The target is an ArsR family transcriptional regulator from Halobacteriales.

Target sequence: MSDEDRRNEIVTLAVYPDTKDQWESAAQDDPDADSLSQLVRVAVNRYLRDRANGSSGEVSQEIHEQLTELNTQQEQLAQHLDGIKGQLTDVREAVTGEAVGPETEALADDIFEMLPSKKEAHTEPVISETADGVPAPEQGSIEWLSERLDVPRYQIQAALDHLQETTYAVSQTDDGRYYKEV

Starting binder: LDEENKRFLRMLSEIEKDVAQLIKEVRENKHLSENTKKDMIEHLLDLLKDARQSVQKRVKKNNEFIEKVKSLN

Modelled complex:
């Protein structure tokens, strides 16, 4: 026994005359409705079904999932741009500073510990990693130091400048690899 | 979504202005070595490229989603 067999309640709606005319005209044009009453019942049932995950629920769920992913991606971009702004601040501090700061001094000490000896720098390790790879940066190069210490090249260069100004113990090869004179 | 695109384009514009000012300040600095200045300018230009590409990619995807939603209406 279905609920349709027990229609014994009345619902009354007050609408503007123009609205009533619109709805009656739509009911005549709609193949799913034979009367205004049926149009209203179909529309309300469709609305409630759709709100409760009816036939358009797959489209609503897809859009909801895409909106959630999109919001996550917006937040990720915002964080990325904030990170870029932070790096701009780091450059500004390095440009406006007059004296070598404690971070550059600490970096210089780390670099000095890592640099190859004079002998190691002049003993040729041969191999480039060809094929699909970028060749590994050579020991003692700025790129090698930057990658291993995970700091930008300009910070490595500033620390190397400091080392070379404060000691004679660091030199470089013709191809730009730094080494300890000892 | 359109408001988010405007926000990101404003953030990009701020980054562009900051990079331009910083490049000028790097070039005018009298204490840094020329090699350090070169590396700073390259770093700044790389950050700008990254910001431009990231914002352009996001704006493109946001616009594609907006058009997808419009086509459902």
């Amino acid at each position: 026994m279905s609920d349709e067999d027990r229609r014994n309640e009345i619902v009354t709606l007050a609408v503007y005359p123009d609205t009533k005319d619109q709805w009656e005209s739509a009911a005549q044009d709609d193949p799913d409705a034979d009367s205004l009453s049926q149009l209203v019942r179909v529309a309300v049932n469709r609305y409630l079904r759709d709100r409760a995950n009816g036939s358009s629920g797959e489209v609503s769920q897809e859009i909801h999932e895409q909106l959630t992913e999109l919001n996550t991606q917006q937040e990720q971009l915002a964080q990325h741009l904030d990170g870029i702004k932070g790096q701009l601040t780091d450059v500004r501090e390095a440009v406006t500073g007059e004296a070598v700061g404690p971070e550059t001094e600490a970096l210089a000490d780390d670099i000095f510990e890592m640099l190859p000896s004079k002998k190691e720098a002049h003993t040729e390790p041969v191999i480039s990693e060809t094929a699909d790879g970028v060749p590994a940066p050579e020991q003692g190069s700025i790129e090698w130091l930057s990658e291993r210490l995970d700091v930008p090249r300009y910070q490595i260069q500033a620390a190397l400048d400091h080392l070379q100004e404060t000691t004679y113990a660091v030199s470089q090869t013709d191809d730009g690899r730094y080494y300890k004179e000892v | 979504l359109d408001e988010e695109n405007k926000r990101f384009l404003r953030m990009l514009s701020e980054i562009e202005k900051d990079v331009a000012q910083l490049i000028k300040e790097v070039r005018e600095n009298k204490h840094l070595s020329e090699n350090t200045k070169k590396d700073m300018i390259e770093h700044l230009l790389d950050l700008l490229k990254d910001a431009r590409q990231s914002v352009q990619k996001r704006v493109k995807k946001n616009n594609e989603f907006i058009e997808k939603v419009k086509s459902l209406n």

All structures and binding effects here were predicted by computation, not measured.

## Variant 1: V19->L/F65->N

Binder V19 touched target L88, while F65 lay against target Q66, L67 and L70. In this variant, the binder's predicted hold was weaker. L19 kept its contact, but N65 only grazed L70. Either lost aromatic packing or extra bulk at 19 could have been responsible.

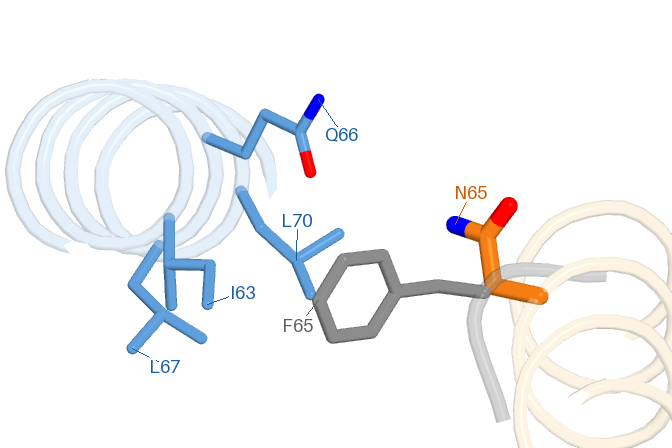
F65->N beside target Q66, L67 and L70, with the old side chain gray, the new one orange and target residues blue. Here and below, any dashes link polar atoms that lie close in one sampled model; a bond that most other predictions lack is treated as absent in the text.

## Variant 2: R7->E/M11->S/L22->M/V55->G

Binder R7 grazed target A78, M11 and V55 met target L81, and L22 met target L88 and R92. Predicted affinity hardly changed. E7 and G55 had no lasting contacts, but M22 kept both partners and S11 hydrogen-bonded to target K85, perhaps compensating.

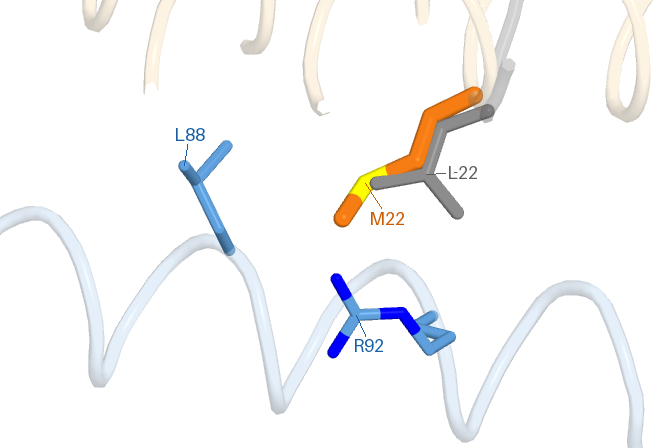
L22->M beside target L88 and R92.

## Variant 3: D39->L/F65->Y

Binder D39 paired with target R153 and touched Y154; F65 covered target Q66, L67 and L70. With both changes in place, predicted binding rose, and this became the working design.

Y65 kept those contacts. L39 lay against target R153, Y154 and Q157, while binder E42 took over the salt bridge. The gain may have come from adding nonpolar packing while keeping the arginine paired, though neither change was tested alone.

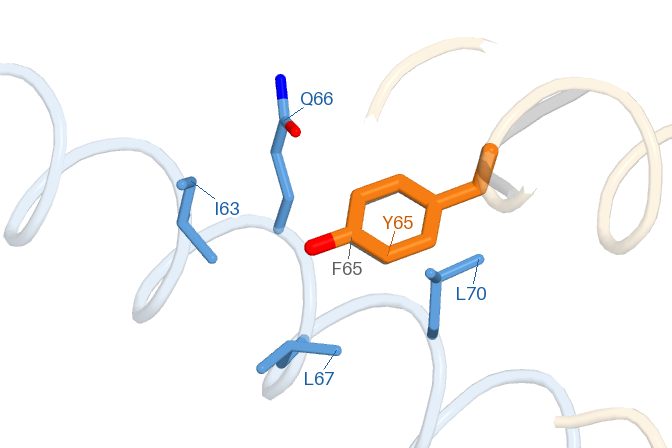
F65->Y beside target Q66, L67 and L70.

## Variant 4: L1->F/D18->F/E25->D/Y65->K

Binder L1 and E25 only skimmed the target, D18 paired with target R92, and Y65 covered target Q66, L67 and L70. These changes left modelled binding essentially unchanged. K65 lost most of that packing, possibly offset by F1 meeting target L70 and F18 meeting target L88 and R92.

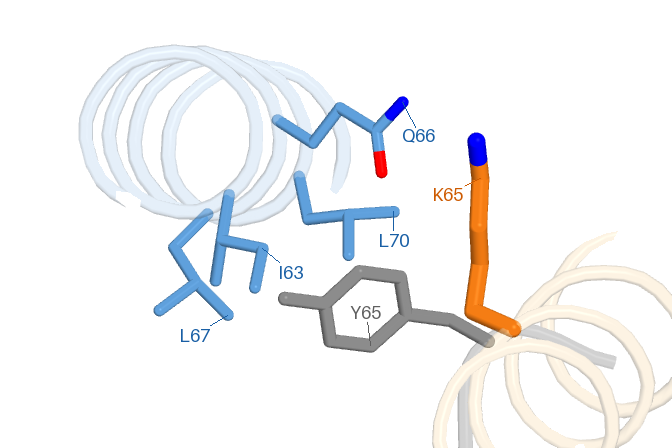
Y65->K beside target Q66, L67 and L70.

## Variant 5: E4->Q/L22->T/L44->I/L72->N

Binder E4 grazed target Q74. L22 touched target L88 and R92, L44 target V91, and L72 target I63. The predicted hold stayed about the same. N72 let go, but Q4 settled against Q74, and T22 and I44 together covered L88, V91 and R92, probably preserving that patch.

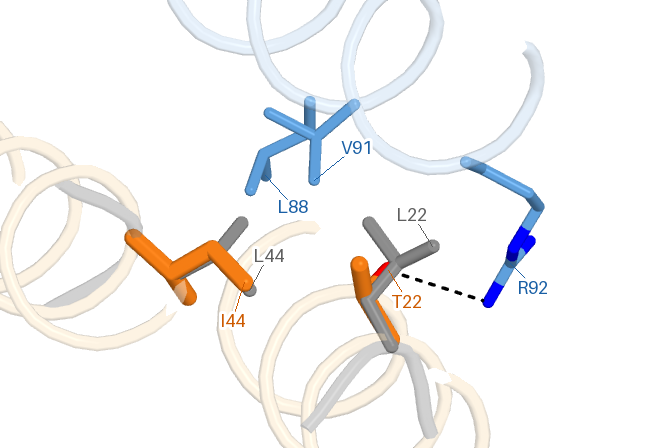
L22->T/L44->I beside target L88, V91 and R92, with the old binder overlaid on the new pose.

## Variant 6: E4->Y/T36->L/L47->R/N62->Q

Binder E4 grazed target Q74, and L47 touched target I84 and Q87. T36 and N62 hydrogen-bonded to target D161 and Q74, respectively. The variant gained predicted affinity and became the working design.

Y4 rested on Q74, L36 covered target Y154, Q157 and A158, and R47 hydrogen-bonded to Q87. Q62 had no stable partner, while binder E25 replaced D18 in pairing with target R92. Broader packing plausibly outweighed the lost hydrogen bonds.

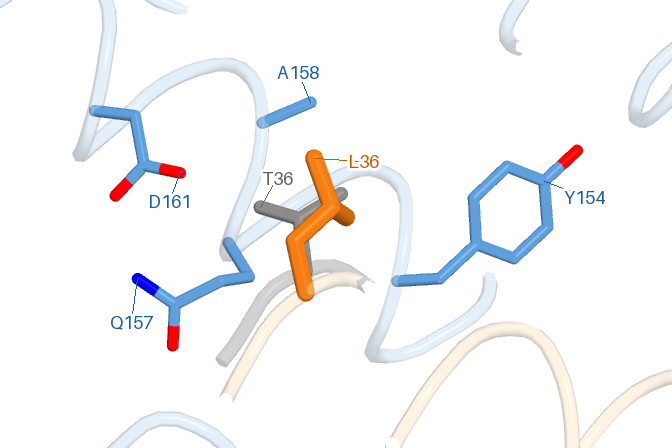
T36->L beside target Y154, Q157, A158 and D161.

## Variant 7: Y4->H/L36->T

Binder Y4 rested on target Q74, and L36 on target Y154, Q157 and A158. With both replaced, computed binding stayed level. H4 hydrogen-bonded to Q74 and T36 to target D161, suggesting that polar contacts could substitute for packing here.

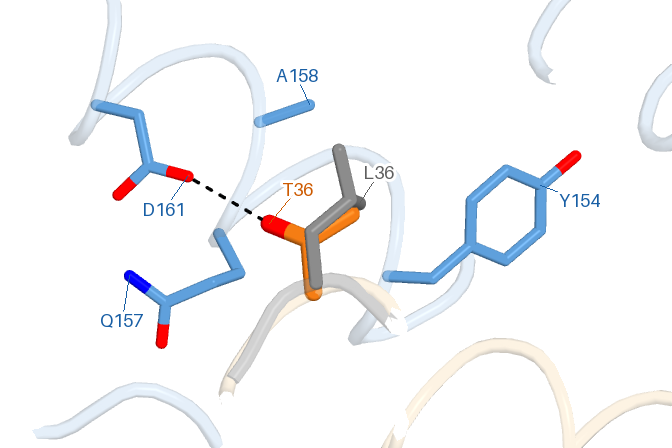
L36->T beside target Y154, Q157 and D161, with the old binder overlaid.

## Variant 8: N29->A/N35->R

Binder N29, in the loop, hydrogen-bonded to the backbone of target V95, and N35 to target Q157. Introducing the changes made little difference to predicted binding. A29 lost its bond, but the longer R35 bonded to both Q157 and target Q172, perhaps an even trade.

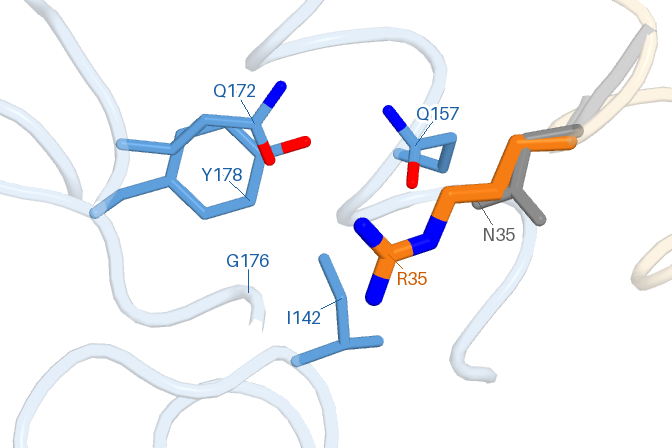
N35->R beside target Q157 and Q172.

## Variant 9: L22->Q/L36->F

Binder L22 touched target L88 and R92, and L36 target Y154, Q157 and A158. In this variant, the predicted hold was far weaker. Q22 hydrogen-bonded to the target backbone and F36 kept leucine's partners, but binder N29 and S33 lost their bonds to target V95 and D161. A bulky ring near the loop, or an amide in a largely nonpolar patch, may have disturbed the fit.

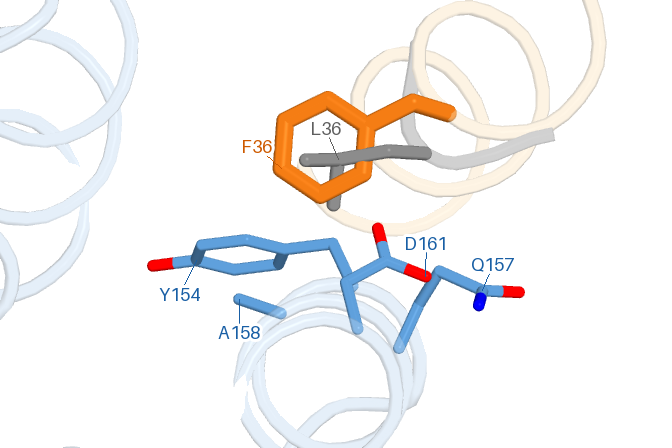
L36->F beside target Y154, Q157, A158 and D161.

## Variant 10: Y4->Q/F8->H/L44->F/K68->R

Binder Y4 and F8 shared target Q74, with F8 also covering L77 and A78. L44 touched target V91, and K68 paired with target E62. The result was a loss in predicted affinity. Q4, F44 and R68 kept those partners, but H8 lost A78. Histidine may have been too polar there, or F44 too large.

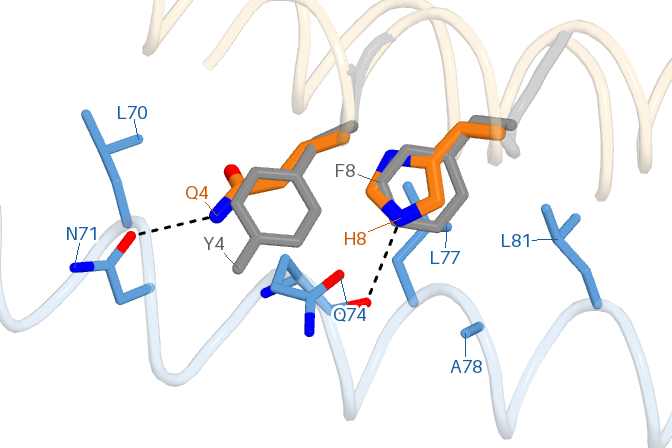
F8->H/Y4->Q beside target N71, Q74, L77 and A78.

## Variant 11: Y4->G/F8->L/E25->D/A51->N

Binder Y4 and F8 covered the patch around target Q74, E25 paired with target R92, and A51 grazed target L81 and I84. With these changes, modelled binding fell sharply. L8 kept its partners, G4 nearly lost contact, and D25 lost the salt bridge. N51 pressed against L81 and I84 and took over binder D50's bond to target H80, possibly crowding a nonpolar spot with a polar group.

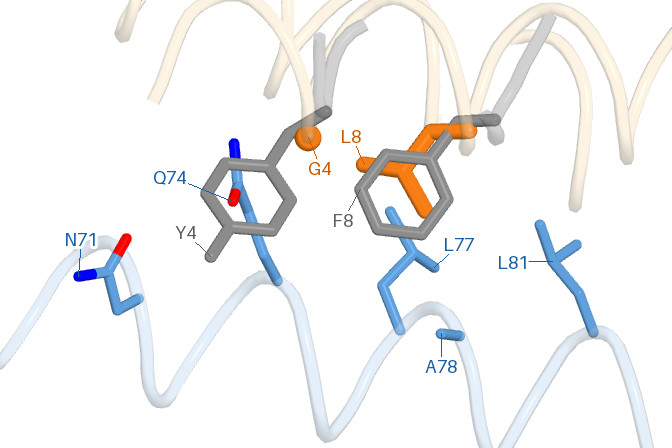
F8->L/Y4->G beside target Q74, L77 and A78.

## Variant 12: R7->M/R58->L

Binder R7 brushed target A78, and R58 lay against target L70 and L77. Replacing both left predicted binding essentially unchanged. M7 stayed peripheral and L58 met target Q73, Q74 and L77, suggesting that neither charge was essential.

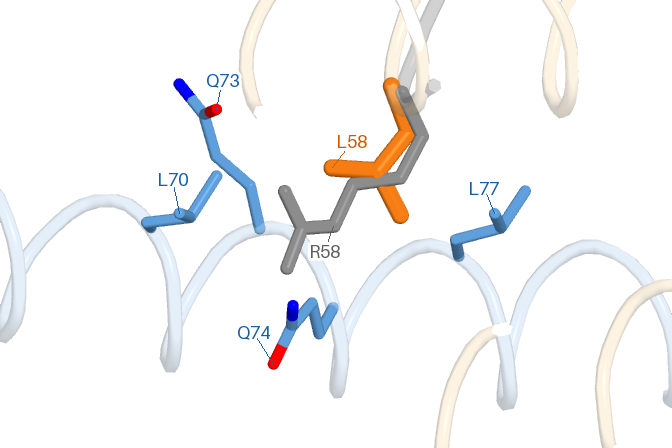
R58->L beside target L70, Q73, Q74 and L77.

## Variant 13: Y4->S/N35->D/L36->T/R47->L

Binder Y4 touched target Q74, N35 and L36 shared target Q157, and R47 bonded to target Q87. The computed hold was about the same. S4 hydrogen-bonded to Q74, D35 stayed against Q157, T36 regained target D161, and L47 regained target I84. The contacts don't explain why undoing much of variant 6 cost so little.

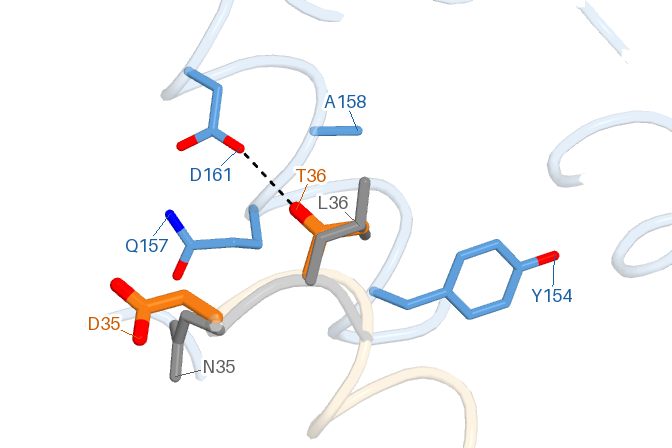
L36->T/N35->D beside target Q157 and D161, with the old binder overlaid.

## Variant 14: V55->M/R58->M/Y65->V/L72->F

These binder residues, all on the second helix, lined the target from L81 back to V59. Predicted affinity showed no real change. M55 lost L81 and V65 lost target I63, while M58 kept target L77 and F72 added target E62. This stretch appeared to accept several packing arrangements.

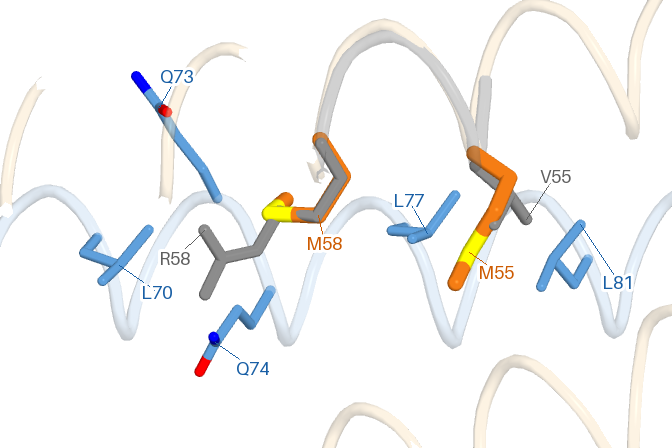
R58->M/V55->M beside target Q73, Q74, L77 and L81.

## Variant 15: F8->M/M11->L/D18->R/L36->F

Binder F8 covered target Q74, L77 and A78; M11 met target L81; D18 grazed target L88 and R92; and L36 covered target Y154, Q157 and A158. With all four replaced, predicted binding fell steeply.

L11 kept its contact and R18 bonded to target T89, but M8 retained only L77 and F36 lost Y154. As in variant 9, binder S33 lost target D161, again suggesting too much bulk at 36.

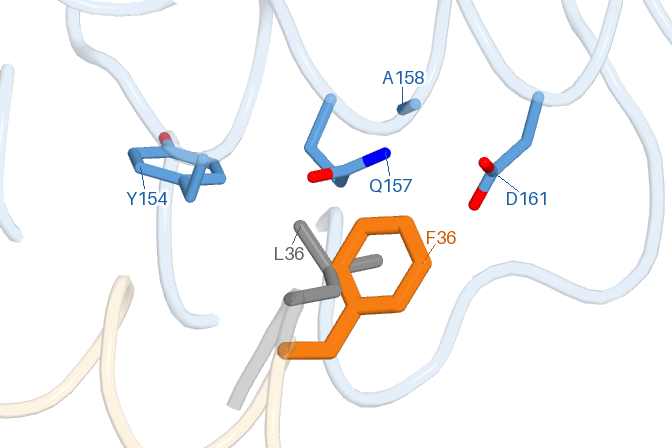
L36->F beside target Y154, Q157, A158 and D161.

## Variant 16: Y4->N/L22->E/H43->K/A51->F

Binder Y4 touched target Q74, L22 target L88 and R92, and H43 target P152 and Y154; A51 grazed target L81 and I84. These changes greatly weakened modelled binding.

The binder shifted, and its E14 lost a salt bridge to target K85. N4 lost contact, E22 paired with R92, and K43 traded P152 for target Q87. F51 met target L77, H80, L81 and I84, and may have acted as a wedge.

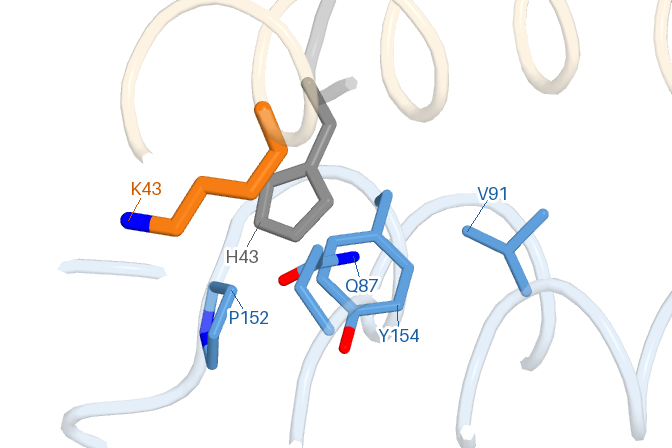
H43->K beside target Q87, P152 and Y154.

## Variant 17: N29->L/L39->M/L44->F/A51->V

Binder N29 bonded to the backbone of target V95, L39 covered the patch around target Y154, L44 touched target V91, and A51 grazed target L81 and I84. The predicted hold was much weaker. L29 touched V95 without the bond, M39 and F44 kept their partners, and V51 met I84. Binder L22 and M40 lost target L88 and A94, respectively, perhaps because added bulk unseated the helices.

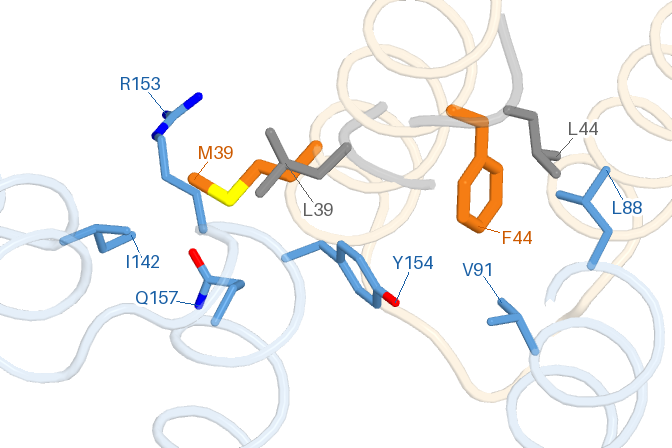
L39->M/L44->F beside target V91, I142, R153, Y154 and Q157.

## What the predictions favor

The best design was variant 6, carrying E4->Y/T36->L/D39->L/L47->R/N62->Q/F65->Y. It was predicted to bind far better than the start, with a confidently modelled interface.

Final sequence: LDEYNKRFLRMLSEIEKDVAQLIKEVRENKHLSENLKKLMIEHLLDRLKDARQSVQKRVKKQNEYIEKVKSLN

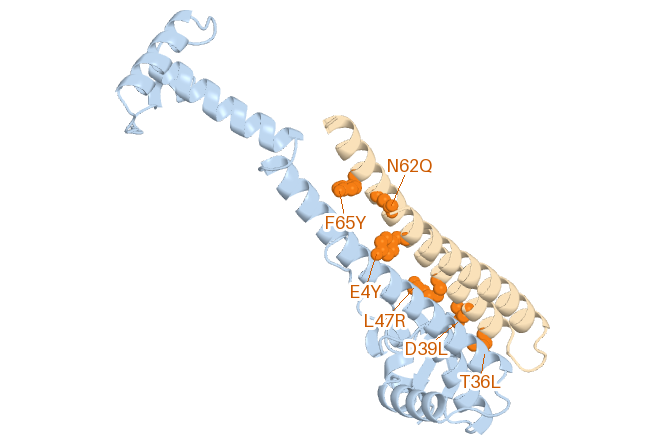
The final complex, with the target pale blue, the binder pale orange and changed side chains as orange spheres.

The predictions favor a nonpolar face, built from binder F8, M11, I15, V19, L22, M40 and L44, along the target helix from L77 to V95. Binder L36, L39 and H43 cover a second patch around target Y154, although threonine also served at 36. Around these, binder E14, E25 and E42 pair with target K85, R92 and R153, and hydrogen bonds from binder N29 and S33 anchor the loop.

The cautions are inferences, since changes always came in groups. Every variant that replaced binder F8, enlarged A51, put phenylalanine at 36 or 44, or put glutamine or glutamate at 22 lost predicted affinity. The models therefore favor phenylalanine at 8, alanine at 51, and medium-sized, mostly nonpolar side chains at 22, 36 and 44.